# Comparing substitutions in a minibinder for ribosomal protein uL4

The starting design is a 70-residue, three-helix minibinder that lays its first and third helices against large ribosomal subunit protein uL4 from Onion yellows phytoplasma.

Target sequence: MPKINILNQQGDFVSEKVLATTVFDIKPNQQVLYDVVNAQRAAMRQGTHATKTRALVAGGGKKPWRQKGTGRARHGSIRSPLWRGGGVTFGPSPRDYSVKVNQKVRSLALKSALSLQAKNNQLVVVDNINLATHKTKDFQQMLQKLNITSKSLIVVTQMTEQLALASRNLSYITLETASHASVYQILNCKQLVLTAAAVNYFEEVLK

Starting binder sequence: SEELEKELERVIDAFLDALEKGDYEEAKEILEDIIEKLEEEPEQTEEVMGNIEVLAFMLVMIKYIIQENQ

Backbone model:
Amino acid sequence: MPKINILNQQGDFVSEKVLATTVFDIKPNQQVLYDVVNAQRAAMRQGTHATKTRALVAGGGKKPWRQKGTGRARHGSIRSPLWRGGGVTFGPSPRDYSVKVNQKVRSLALKSALSLQAKNNQLVVVDNINLATHKTKDFQQMLQKLNITSKSLIVVTQMTEQLALASRNLSYITLETASHASVYQILNCKQLVLTAAAVNYFEEVLK
Amino acid sequence: SEELEKELERVIDAFLDALEKGDYEEAKEILEDIIEKLEEEPEQTEEVMGNIEVLAFMLVMIKYIIQENQ
Repeated sequence: MPKINILNQQGDFVSEKVLATTVFDIKPNQQVLYDVVNAQRAAMRQGTHATKTRALVAGGGKKPWRQKGTGRARHGSIRSPLWRGGGVTFGPSPRDYSVKVNQKVRSLALKSALSLQAKNNQLVVVDNINLATHKTKDFQQMLQKLNITSKSLIVVTQMTEQLALASRNLSYITLETASHASVYQILNCKQLVLTAAAVNYFEEVLK
Repeated sequence: SEELEKELERVIDAFLDALEKGDYEEAKEILEDIIEKLEEEPEQTEEVMGNIEVLAFMLVMIKYIIQENQ
């Protein structure tokens, strides 16, 4: 059972938390990697052909434009399985199944990234981050007390104006809400800083 | 986007080739390079963001493989 110390803004120990193993201590199956890579390659080869056709059709999550060639996606045309919405698909890709697979992959990627940072002892948990002022100097002092000295992603559940202003001049800090933190942001930091509320958010959403 | 798709196809092929050879550090570097390039794209379209998501998943998985082999 992975355990972590919760610190306060002064860097003092507050409590110990047992992290959910299903979120912070997973071991993904390597076969999933090959399955995702092969599916992506197959989609790109169909997408290359379908993209030429779909590029002549407005509205597929892209800006409207004039049609310059031939062919259309399934939004009022018969073409590519990569076309969004209803209609006839071109090639193998059930519409509803694709959405479910993307959500599963996204969830697995987030859990895997969180688990990797926890395993590498790069996870710092703070009970709350609450700045009275927007001064970068005060925020820096808090970071120093927490030993946050490397490229860091700080994840909160509520973005305040004071926190956003205090952090924007610090090039080694990226500030994000838990609902908007990306897999790559989590992987690319040397220290992952979560508030206790952000931990609870991930454990509730990714369970 | 046609040039992007061609580049991504080459990247995926190179990544699979590195995986099959057991060159996991090379496979990781391939992903890191393309993700960095995509993150620098001035227009973050759904296509760009979707590709970053899938590539980031592959990157997580390769980092796990590297750590298990150390």

On binder helix 1, E9 and D13 form salt bridges with the target's R41/R45 patch, while I12, F15, L16 and L19 cover the target helix running from L33 to M44. On helix 3, F57 lies against target V105, L108 and A109, V60 against S112, A113 and L187, and Y64 against P28 and L116. Helix 2 touches target Y184.

All structures and binding effects described here are computed, not measured. Each candidate is compared with the template, the best design so far.

## 1. E2Q, F15Y and M61Y

These substitutions are predicted to be tolerated, with no net gain, so the template stays. Binder Y61 keeps methionine's contacts with target P28 and L33 and adds N29 and Q30, but binder Y15 loses target V37 as the pose shifts. Gain and loss may cancel. Binder position 2 has no steady partner in either form.

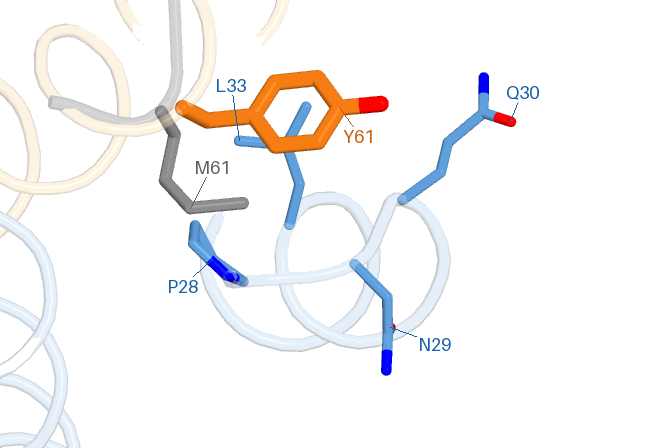
M61Y beside target P28, N29, Q30 and L33, with the old side chain gray, the new one orange and target residues blue. Each close-up shows one of several predicted models, with close polar atoms joined by dashes; the description keeps to bonds found in a majority of the models.

## 2. E46Y, L59W and V60I

This candidate comes out far behind in the prediction and is dropped. Binder Y46 newly reaches target W83 and G86, W59 adds target N188, and I60 adds target L116. However, the binder moves, and its Y64 loses a hydrogen bond to the backbone of target I26. The added bulk may unseat helix 3, though no single substitution can be blamed.

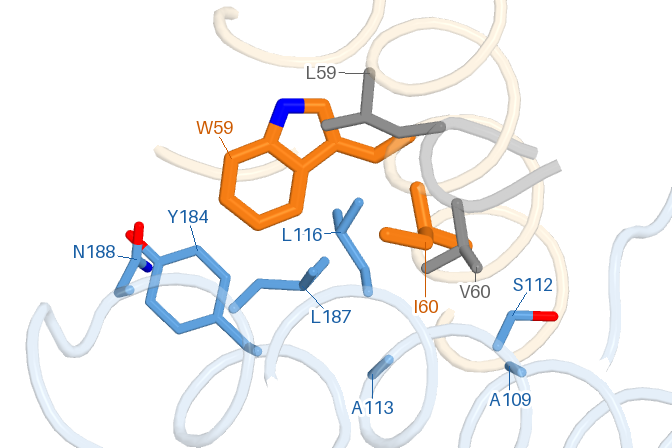
V60I and L59W with target S112, A113, L116, Y184, L187 and N188.

## 3. F15W, F57K and Y64E

The combination is predicted to be severely damaging, and the template stands. The binder cannot be placed reliably, so there are no new contacts to interpret. Two aromatic residues that covered largely nonpolar target surface become charged at once, a plausible cost that cannot be separated from the effect of F15W.

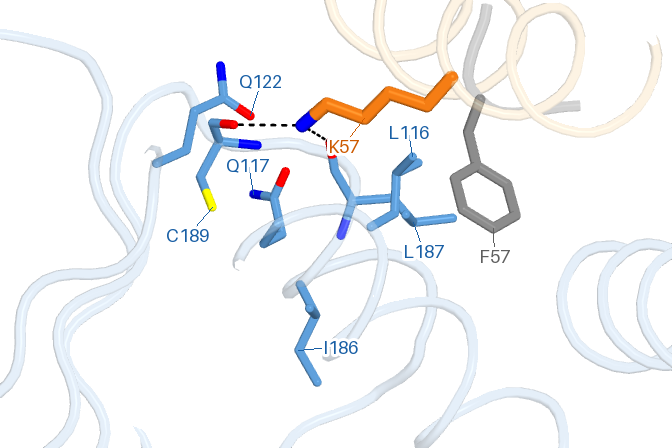
F57K, with the old binder laid onto the new pose, and target L116, Q117, I186 and L187.

## 4. E68Q

Here the candidate falls far behind in the prediction and is set aside. Binder E68 has no steady contact, and Q68 only grazes target K119. The pose shifts, breaking the salt bridge from binder D13 to target R45 and separating binder L16 from target R41. The local contacts do not explain so large an effect.

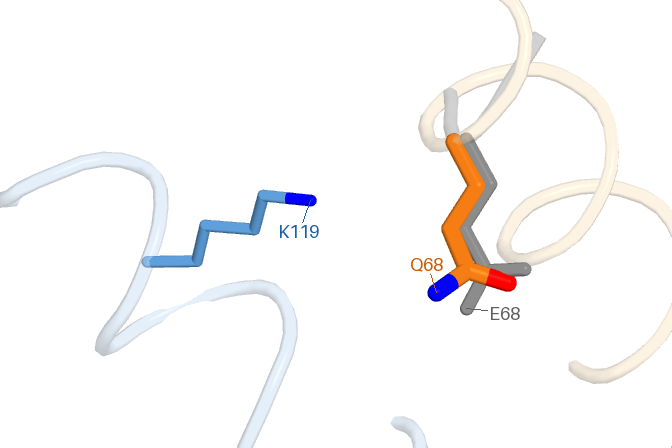
E68Q near target K119, with the old binder laid onto the new pose.

## 5. E20K, F57M and E68Q

Together these are predicted to be strongly advantageous, and the candidate becomes the template. Binder M57 keeps target A109 but exchanges phenylalanine's other partners for V101, R106 and V183, perhaps because a flexible chain can settle where a rigid ring cannot. In the shifted pose, binder Q68, Y24 and E39 hydrogen-bond to target K119, Q30 and Y184, respectively, while binder K20 just brushes target Y34.

Since E68Q alone comes out far behind, the gain appears to need at least one of its companions.

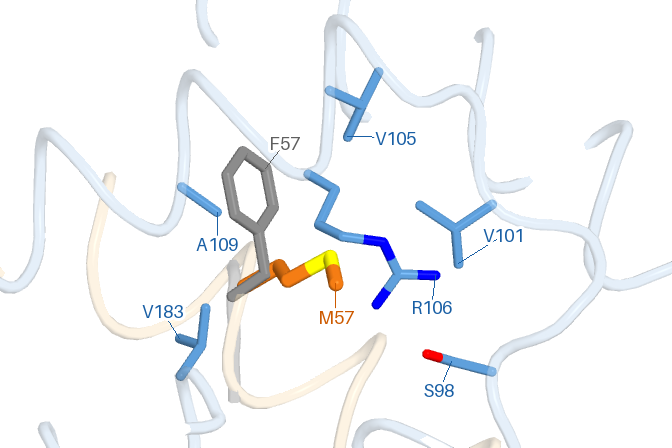
F57M among target V101, R106, A109 and V183, with the old binder laid onto the new pose.

## 6. E5R and Y64L

The pair comes out slightly ahead in the prediction, and both are carried forward. Binder E5 only skims target M44, whereas the longer R5 rests on target T48. Binder L64 gives up tyrosine's hydrogen bond to target I26 but still covers P28, S112, S115 and L116. This suggests that nonpolar packing is enough at that site.

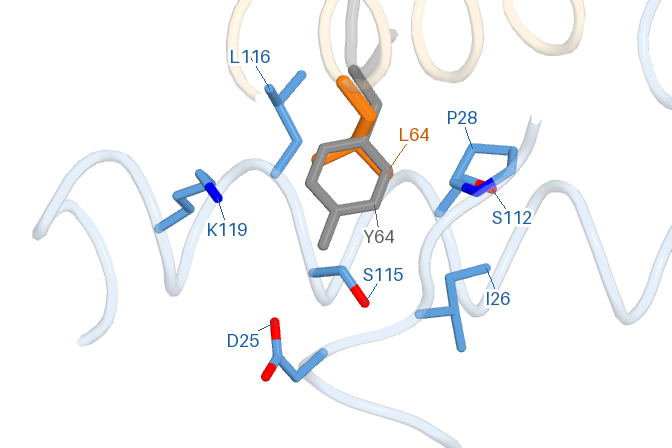
Y64L with target I26, P28, S112, S115 and L116.

## 7. D33F

The prediction is about level, so the template is unchanged. Binder D33 hardly reaches target R66, while F33 lies against target P64, W65 and T70. An aromatic ring suits proline and tryptophan, but the binder shifts and its D13 loses the salt bridge to target R41. One patch seems to be traded for another.

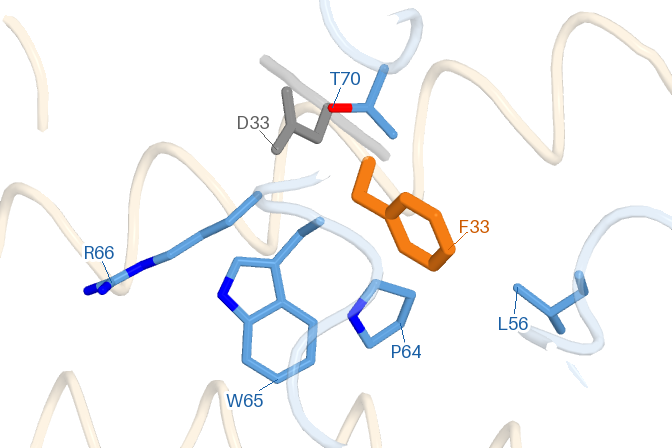
D33F with target P64, W65, R66 and T70.

## 8. V60L

This substitution is predicted to be damaging, and valine stays. Binder L60 retains target A113, V183 and L187 but loses S112, and the pose moves. The space probably favors a small side chain, a reading that also fits the setback of candidate 2, which contains V60I.

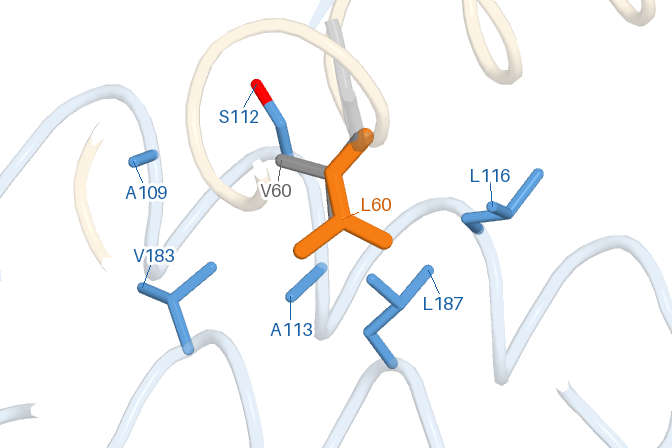
V60L among target S112, A113, V183 and L187.

## 9. I65F and Q67L

Both together are predicted to be tolerated, without displacing the template. Binder F65 swaps target P28 for Q30 while keeping N29 and L33. Binder L67 stays against target K119, but its nonpolar side chain cannot make glutamine's hydrogen bond to target N120. New contacts at the binder's N-terminus in the shifted pose may compensate.

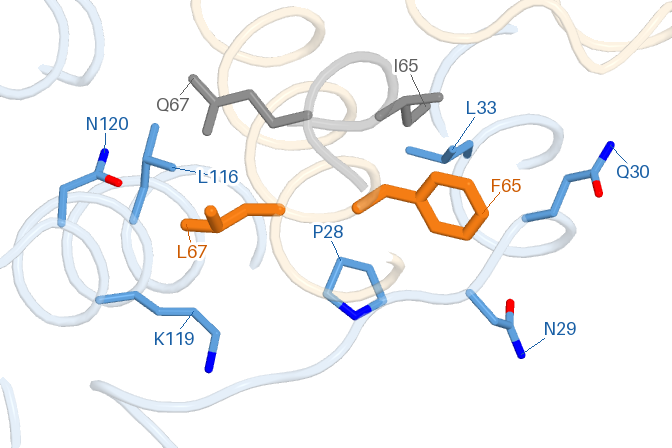
I65F and Q67L with target P28, N29, Q30, L33, K119 and N120.

## 10. I34E

This candidate edges slightly ahead in the prediction and is the new template. Binder I34 only grazes target W65, and E34 has no steady partner, so direct contact does not explain the gain. The effect may come through the adjusted pose, in which binder L8 meets target M44 and V99 and binder E9 lies against target R41.

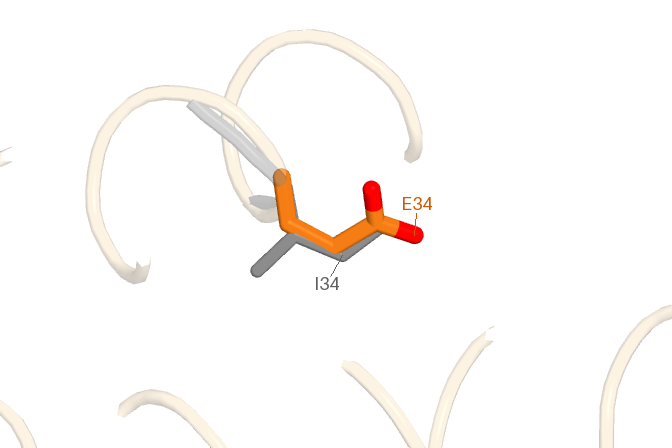
I34E, with the old binder laid onto the new pose and no target residue close enough to draw.

## 11. E46P and M49F

The candidate draws level in the prediction and is not kept. Binder F49 adds target P81 to methionine's partners L82 and P92, while binder P46 remains at the fringe near target D96. The ring suits this nonpolar loop surface, but the pose changes and binder E9 loses its salt bridge to target R41, possibly offsetting any benefit.

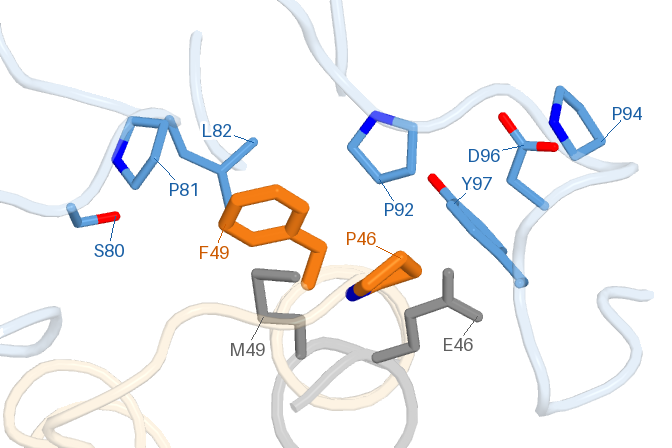
M49F and E46P with target P81, L82, P92, D96 and Y97.

## 12. E47L, M61N and I62L

These substitutions are predicted to be neutral, leaving the template in place. Binder N61 gives up methionine's packing against target L33, L108 and A109, instead touching V32 and hydrogen-bonding to S112. Binder L62 keeps target L33, and L47 reaches target W65 as the binder shifts. The new contacts may make up for the lost nonpolar ones.

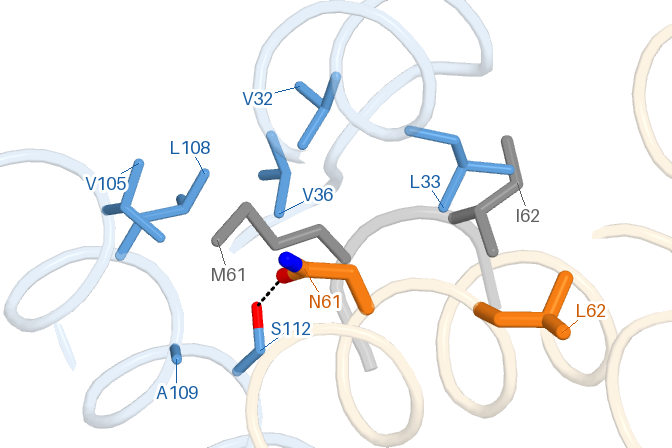
M61N and I62L with target V32, L33, L108, A109 and S112.

## 13. E9D, E47Q and M57E

The set is predicted to be tolerated but is not carried forward. Binder E57 loses target V101, V105 and R106, keeps A109 and V183, and hydrogen-bonds to Q40. That polar partner may help accommodate a charge in the shifted pose. Binder D9 forms salt bridges with target R41 and R45, while binder Q47 makes no lasting contact.

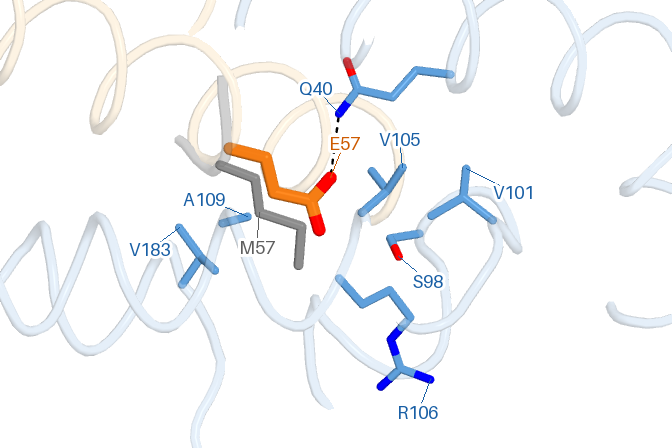
M57E with target Q40, V101, V105, R106, A109 and V183.

## 14. E46L

The prediction puts this neither ahead nor behind, and the template holds. Binder E46 only skims target D96 and Y97, whereas L46 finds nonpolar partners in target P64, W65 and P92. Meanwhile, binder D13 loses its salt bridge to target R45, so loop contact again seems to be balanced by a loss on helix 1.

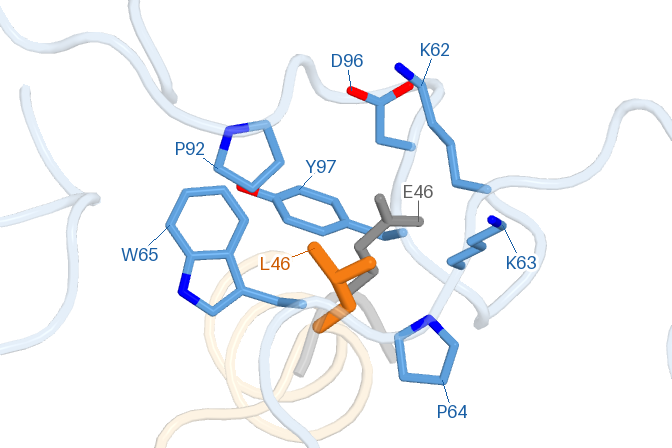
E46L with target P64, W65, P92, D96 and Y97.

## 15. G50A, I65V and Q67L

This candidate comes out about even in the prediction and is passed over. The added methyl of binder A50 firms up a faint contact with target Y97. The shorter binder V65 keeps target P28 but loses N29 and L33, and binder L67 trades the hydrogen bond to target N120 for packing against K119. The pose also shifts, obscuring the individual effects.

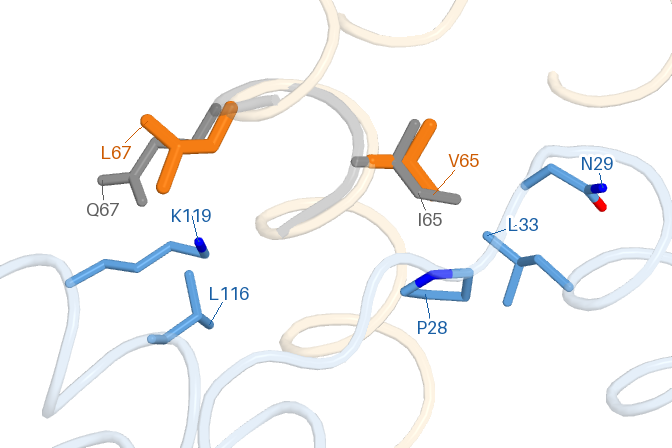
I65V and Q67L with target P28, N29, L33 and K119, with the old binder laid onto the new pose.

## 16. Q44I, I52L and E53D

These are predicted to be tolerated, with no advantage over the template, which stays. Binder I44 leaves the edge of target P81 and L82 for W83, and binder L52 preserves contact with target Y184. Binder D53 keeps the hydrogen bond to that tyrosine's backbone but exchanges target S182 and V183 for a salt bridge with R95. As the pose moves, binder E9 parts from target R41, and the exchanges appear to balance.

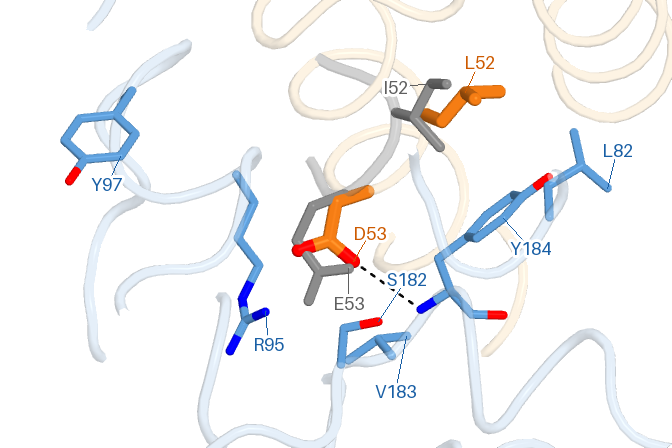
E53D and I52L with target R95, S182, V183 and Y184.

## The best design

Candidate 10 is the best overall and comes out far ahead of the start in the prediction. It carries E5R, E20K, I34E, F57M, Y64L and E68Q, and its interface is modelled with confidence.

Final binder sequence: SEELRKELERVIDAFLDALKKGDYEEAKEILEDEIEKLEEEPEQTEEVMGNIEVLAMMLVMIKLIIQQNQ

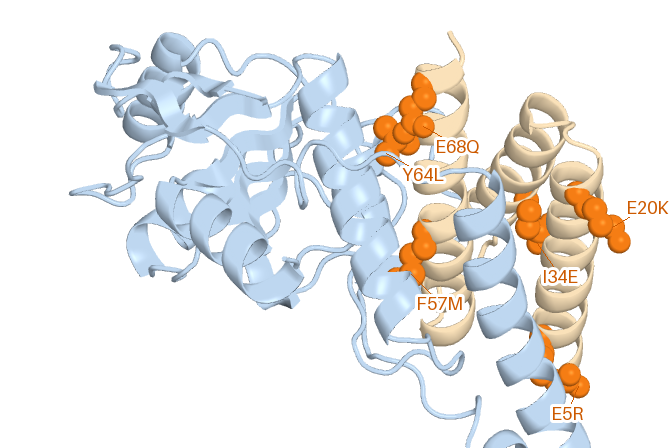
The whole final complex, with the target pale blue, the binder pale orange and side chains that differ from the start shown as orange spheres.

## What this target wants from a binder

On binder helix 1, the predictions favor acidic residues at 9 and 13 facing target R41 and R45. Nonpolar side chains at binder 8, 12, 15, 16 and 19 cover the target helix from L33 to M44.

On binder helix 3, they favor a compact valine at 60, against target A113 and L187. The best design surrounds it with flexible methionines at 57 and 61 and a leucine at 64, although 57 and 61 each accept a polar residue in combinations that give it a hydrogen-bond partner. Around this core, binder E39 and E53 hydrogen-bond to target Y184, and binder Q67 to target N120, though Q67 appears replaceable.

The predictions argue against enlarging binder position 60, against the combination that puts charges at both 57 and 64, and against E68Q alone in the starting design. Reaching for the target loop around W65 with new hydrophobic side chains brings no predicted gain and coincides with lost salt bridges on helix 1, so each added contact needs weighing against what the rest of the interface gives up.